Student: The target is a TetR family transcriptional regulator from Ruegeria pomeroyi, with this sequence: MPTQNRREESAAATRQLLLDAAARMFSQQGFAKTSLSDIAARAGATKGALYHHFSGKEALYASCYEQQAAKVAAIVRAAGTSGDPWQDTLEKCRAFLGCARLRHLNAVPIQEAIIVLGWQRWRELDSAHTMGELELALARLSDAGLLGSFDRRLLADSLFAVLVSAMMTLSESRDRAATEAELMRQLSAFLSGVMSASNRPIESEGT

The starting design is an 80-residue minibinder: SPLIILRFYVYIRAAQQLAARDDGDGDDPDDPDDPDDPDEPDIDRLERLNRRLAALYRSGARTRRFRRLAREAQSILDRF

Computed backbone of the complex, before any changes:
């Protein structure tokens, strides 16, 4: 009989096989055309075993997306470690856009995830990942005196939405290298403008 | 607020890209549209359209209706 640790390791392995099968099938067929029965069969599991791990198709899809988002966030975290907070922030943005070129990081397209999960659920899943890394980058800008009075969480939220829009532009581009370079130029100008505006006094009286 | 408009922009752009990628393997017969309320604020109308887009996409009804609603939502968004 397996020990308690081996049962836990086997259950975790089964869960991961289900996630891997689901990610492949969602990537190939999209959310609507993918069935839980087909996912279970591809993972070598029963539908009952699938329901042991996931409450339904939407929960499995959300888990697939979150696993992908965590991998993207790890790449963003590893980028931009020079110690210059401005250059590091730009390099993190560049690393995020670069993930658009990596098929294994786009198995669950962000466009579909936004529609399937809805804005609020999608943002909650991704908030502990890329947005957290952006908040840390903005905190380093603030610690260096380069970013002043703006609410950092709201600013990170705005920057993330801009980055997602930029990635959508890249996904449709026929000249990805040229488009990425232009998007980085625009992101640099955007952030420079935000930093400049953040250090101006906000009029709070008499106006 | 600029953040609320940015949310709609990202969401509707996602819907438009999905609509453009789907070759459509068959159009369903058109369902009746909800009646327009001429007094409904544009923001509330966008929220309603986004819920309709999500429902159509989740069901697999990538139809003329999904594409039409995505274009309608874009038209409203362009007013901002």
């Amino acid at each position: 009989m397996p020990t308690q640790n081996r049962r836990e390791e086997s259950a975790a392995a089964t869960r991961q096989l289900l996630l891997d099968a689901a990610a492949r099938m969602f990537s190939q067929q999209g959310f609507a055309k993918t069935s839980l029965s087909d996912i279970a069969a591809r993972a070598g599991a029963t539908k009952g075993a699938l329901y042991h791990h996931f409450s339904g198709k939407e929960a499995l899809y959300a888990s697939c997306y979150e696993q992908q988002a965590a991998k993207v966030a790890a790449i963003v975290r590893a980028a931009g470690t020079s110690g210059d907070p401005w250059q590091d922030t730009l390099e993190k943005c560049r690393a995020f856009l670069g993930c658009a070129r990596l098929r294994h990081l786009n198995a669950v397209p962000i466009q579909e995830a936004i529609i399937v999960l809805g804005w609020q659920r999608w943002r909650e899943l991704d908030s502990a990942h890329t947005m957290g890394e952006l908040e840390l980058a903005l905190a380093r800008l603030s610690d260096a005196g380069l970013l002043g009075s703006f609410d950092r969480r709201l600013l990170a939220d705005s920057l993330f939405a801009v980055l997602v829009s930029a990635m959508m532009t890249l996904s449709e581009s026929r000249d990805r290298a040229a488009t990425e370079a232009e998007l980085m130029r625009q992101l640099s100008a955007f952030l420079s403008g935000v930093m400049s505006a953040s250090n101006r006094p906000i009029e709070s009286e008499g106006t | 607020s600029p953040l609320i408009i940015l949310r709609f922009y990202v969401y509707i752009r996602a819907a438009q890209q999905l609509a453009a990628r789907d070759d459509g393997d068959g159009d369903d017969p058109d369902d009746p549209d909800d009646p327009d309320d001429p007094d409904e604020p544009d923001i509330d109308r966008l929220e309603r359209l986004n819920r309709r887009l999500a429902a159509l996409y989740r069901s697999g009804a990538r139809t003329r209706r999904f594409r039409r609603l995505a274009r309608e939502a874009q038209s409203i968004l362009d007013r901002f």

Tutor: Every structure and binding outcome here is computed rather than measured.

Student: The first mutant changes the binder's Leu53 to Arg and Arg62 to Met. Leu53 grazes target Ile115, while Arg62 has no lasting contact. Does the pair help, hurt or make no difference?

Tutor: It hurts predicted binding badly, so the starting sequence remains the working design. Neither new residue holds a contact, and binder Ala14 loses its packing against target Ile114 and Ile115. A charge beside that hydrophobic patch may be disruptive, but the two mutations are not separated.

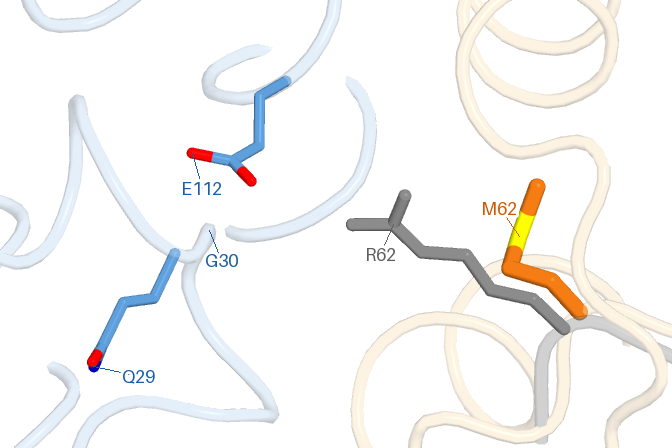
Arg62 to Met near target Gln29, Gly30 and Glu112, with the old side chain gray, the new one orange and target residues blue. These views use one predicted model apiece and draw its polar contacts as dashes; only those that persist from model to model count as bonds in the text.

Student: Binder Leu3 rests against target Leu154 and Ser158, and Ser59 brushes target Ala32. Do Leu3 to Ile and Ser59 to Ala reduce affinity?

Tutor: No, predicted affinity stays about level, and neither is kept. Ile3 only skims target Leu154, Asp157 and Ser158, Ala59 still brushes Ala32, and binder Ala54 gains packing against target Ile115. Small losses and gains may cancel.

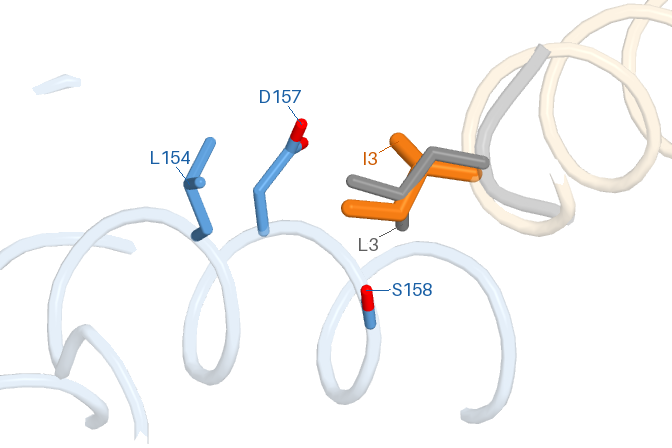
Leu3 to Ile, with target Leu154, Asp157 and Ser158.

Student: Binder Gln17 hydrogen-bonds to target Gln111, Glu172 and the Met168 backbone, packing against all three. Arg21 lightly touches target Pro109. Would you expect Gln17 to Glu with Arg21 to Glu to destabilise the complex?

Tutor: Yes, the complex is predicted to be less stable, so both are dropped. Glu17 keeps the Gln111 bond and Met168 packing but puts a negative charge near target Glu172, and Glu21 has no steady partner. Repulsion is plausible, though either mutation could contribute.

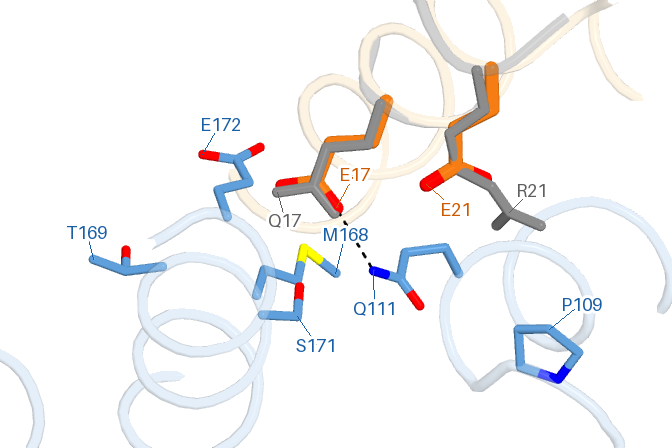
Gln17 to Glu and Arg21 to Glu, with target Pro109, Gln111, Met168 and Glu172.

Student: Binder Tyr11 lies against target Ile114 and Ile115, while Asn50 makes no regular contact. Does a mutant with Tyr11 to Phe and Asn50 to Glu outperform the working design?

Tutor: It does in the prediction, and becomes the working design. Phe11 packs against the same isoleucines, and Glu50 holds no contact. A ring without a hydroxyl may suit that nonpolar surface, but the contacts don't explain the gain, and neither mutation can take the credit alone.

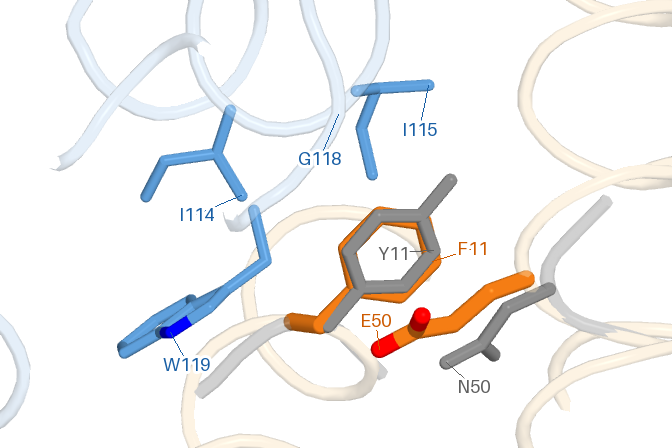
Tyr11 to Phe and Asn50 to Glu, with target Ile114, Ile115, Gly118 and Trp119.

Student: Binder Arg13 hydrogen-bonds to target Ser165 and Thr169 and leans on Met168. Is Arg13 to Thr affinity-enhancing, affinity-reducing or neutral?

Tutor: Neutral, as modelled, and Arg13 stays. Thr13 keeps only the Met168 packing, and binder Gln17 loses its bond to target Glu172. Those hydrogen bonds may add little overall, since polar groups can also bond to water.

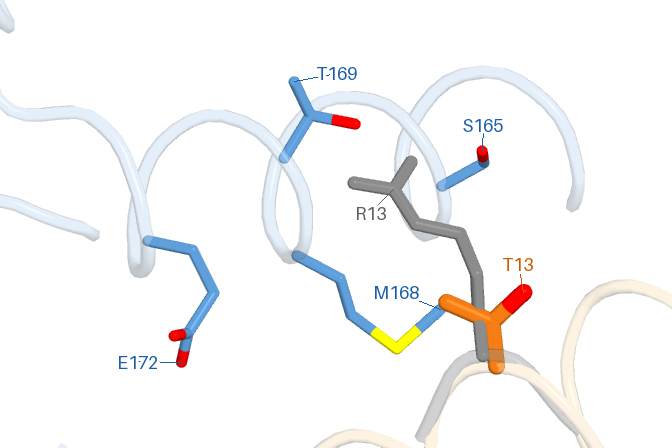
Arg13 to Thr, with target Ser165, Met168, Thr169 and Glu172.

Student: Binder Leu6 packs against target Ala161. How would you rate Leu6 to Ile?

Tutor: It makes little predicted difference and isn't adopted. Ile6 only just reaches Ala161, which suggests that a snug fit there is not essential.

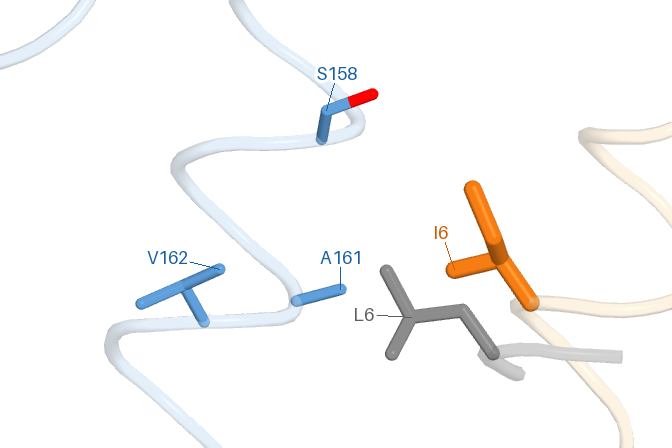
Leu6 to Ile, with target Ser158, Ala161 and Val162.

Student: Ala54, in the binder's second helix, is in faint contact with target Ile115. Does Ala54 to Thr lower affinity?

Tutor: No, it raises predicted affinity, and Thr54 joins Phe11 and Glu50 in the working design. Threonine hydrogen-bonds to the Ile115 backbone, and Phe66, in the binder's third helix, now packs against Ile115 too. The small side chain probably fits the space while supplying a hydroxyl that alanine lacks.

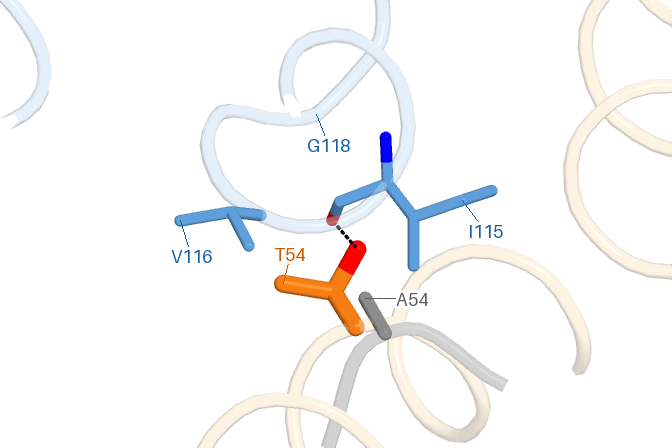
Ala54 to Thr, with target Ile115, Val116 and Gly118.

Student: Binder Leu3 now packs against target Leu154, and Pro29, in a loop, has no stable contact. Would Leu3 to Gln with Pro29 to Glu destabilise the complex?

Tutor: No, computed stability is much the same, and neither is carried forward. Gln3 still packs against Leu154, perhaps through its methylene groups, and Glu29 finds no partner.

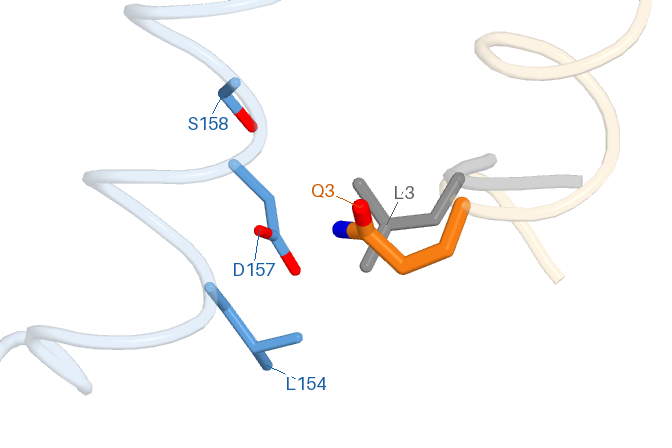
Leu3 to Gln, with target Leu154, Asp157 and Ser158.

Student: Does Leu3 to Gln alone, changing that same neighbour of target Leu154, beat the working design?

Tutor: No, predicted binding is on par, so Leu3 stays. Here Gln3 hydrogen-bonds to target Ser158 instead. A polar contact seems able to stand in for the hydrophobic one.

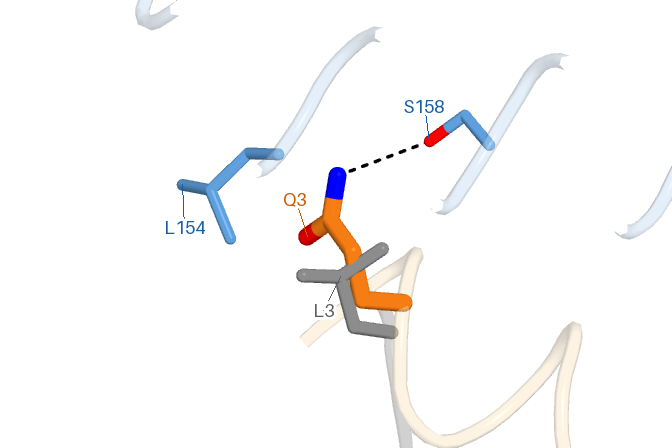
Leu3 to Gln, with target Leu154 and Ser158.

Student: Binder Gln17 bonds to target Gln111 and the Met168 backbone, and packs against both and Glu172. How would you categorise Gln17 to Leu?

Tutor: As affinity-neutral in the model, and it isn't kept. Leu17 gives up the hydrogen bonds but still packs against Met168 and Glu172. Those bonds look dispensable, which fits the idea that charge troubled the earlier Glu17 mutant.

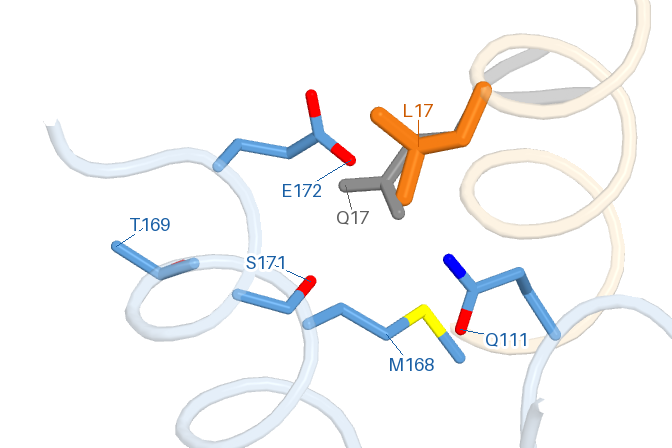
Gln17 to Leu, with target Gln111, Met168 and Glu172.

Student: What about Leu3 to Gln and Gln17 to Leu together, altering the contacts with target Leu154 and with Gln111, Met168 and Glu172? Helpful, harmful or neutral?

Tutor: Neutral again by prediction, leaving the working design unchanged. Gln3 bonds to target Asp157, and Leu17 packs as it does alone. Binder Arg21 gains a salt bridge to target Glu172, while Pro2 and Leu6 gain packing against target Leu154 and Asp157, respectively. Binder Arg13 loses its bond to the target's Ser165 backbone and its Thr169 packing, and binder Arg58 stops packing against target Val116. The exchanges apparently balance.

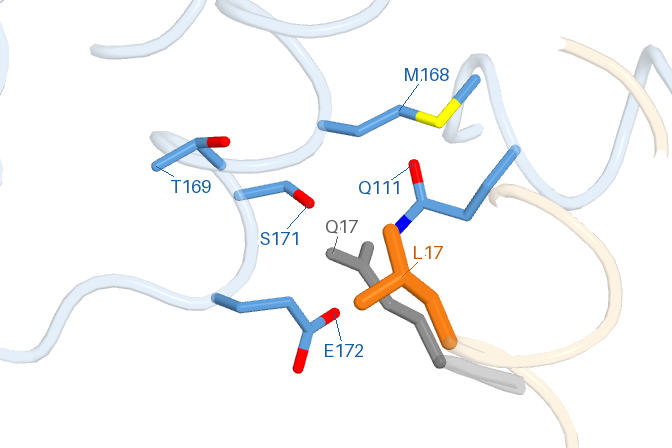
Gln17 to Leu, with target Gln111, Met168, Thr169 and Glu172.

Student: Pro2, at the start of the binder's first helix, has no persistent target contact. Does Pro2 to Ala reduce affinity?

Tutor: No, expected affinity hardly moves, and Pro2 stays. Alanine makes no steady contact either, so the position probably contributes little.

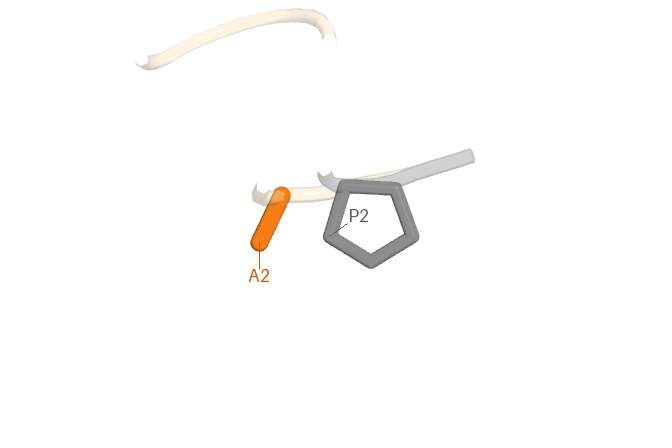
Pro2 to Ala, with no target residue close enough to be drawn.

Student: Binder Leu3 meets target Leu154, while Ile76, in the third helix, has no regular partner on the target. Would Leu3 to Gln with Ile76 to Val destabilise the complex?

Tutor: No, modelled stability holds about even, and the pair is set aside. Gln3 bonds to target Ser158, Val76 makes no contact, and binder Thr54 adds packing against target Ile115. Glutamine's varying partners across mutants suggest that position 3 is loosely constrained.

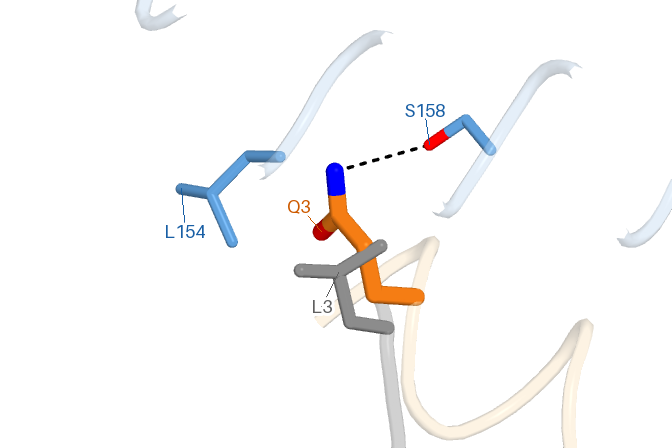
Leu3 to Gln, with target Leu154 and Ser158.

Student: Binder Leu18 nestles against target Gln111, Glu112 and Ile115. Does Leu18 to Tyr outperform the working design?

Tutor: No, it is predicted to bind less well, so Leu18 stays. Tyr18 touches the same three residues, but contacts shift along the first helix. Binder Leu6, Val10 and Arg13 lose their packing against target Ala161, Trp119 and Thr169, respectively. Val10 meets target Val164 instead, and Arg13 gains a salt bridge to target Glu172. The bulkier ring may nudge the helix out of its preferred position.

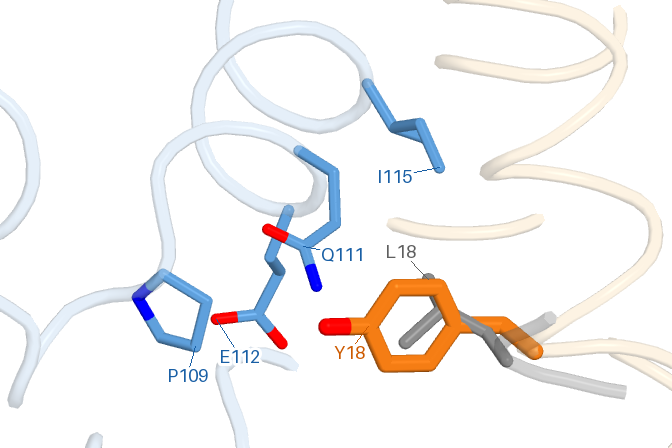
Leu18 to Tyr, with target Pro109, Gln111, Glu112 and Ile115.

Student: Arg52, in the binder's second helix, holds no contact with the target. Does Arg52 to Gln enhance affinity, reduce it or neither?

Tutor: Neither, according to the prediction, and it isn't kept. Gln52 also has no partner, so the charge here seems unimportant.

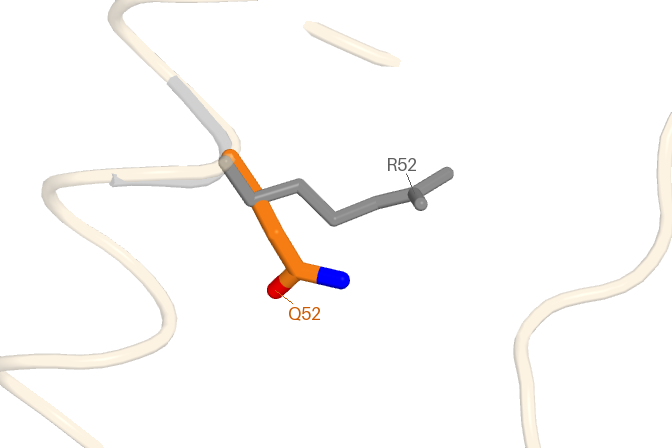
Arg52 to Gln, with no target residue close enough to be drawn.

Student: Which design is best overall?

Tutor: The one carrying Tyr11 to Phe, Asn50 to Glu and Ala54 to Thr. It is predicted to bind better than the start, with a confidently modelled interface: SPLIILRFYVFIRAAQQLAARDDGDGDDPDDPDDPDDPDEPDIDRLERLERRLTALYRSGARTRRFRRLAREAQSILDRF

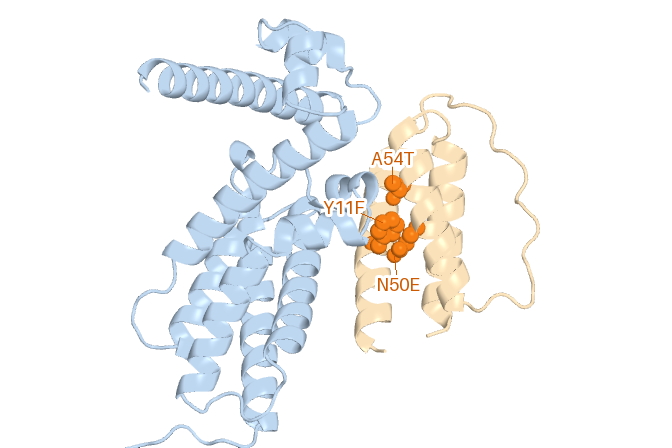
The whole final complex, with the target pale blue, the binder pale orange and side chains that differ from the start as orange spheres.

Student: What does this target want from a binder?

Tutor: The predictions favor close packing around target Ile114 and Ile115. Binder Phe11, Ala14, Leu18, Tyr57 and Phe66 surround Ile115 with aromatic and aliphatic side chains, while a small hydroxyl-bearing residue at 54 bonds to its backbone.

Binder Tyr57 also hydrogen-bonds to target Glu112, binder Arg58 pairs with target Glu58, and binder Arg7 and Val10 rest on target Trp119, though no mutant changes those positions. Binder positions 13 and 17 cover target Met168 and each tolerates losing hydrogen bonds. Position 3 accepts leucine or glutamine, and 6 accepts leucine or isoleucine.

The predictions argue against a bulky ring at binder position 18. With less certainty, because these come from paired mutations, they also disfavor negative charge near target Glu172 and arginine at binder position 53, beside the hydrophobic patch.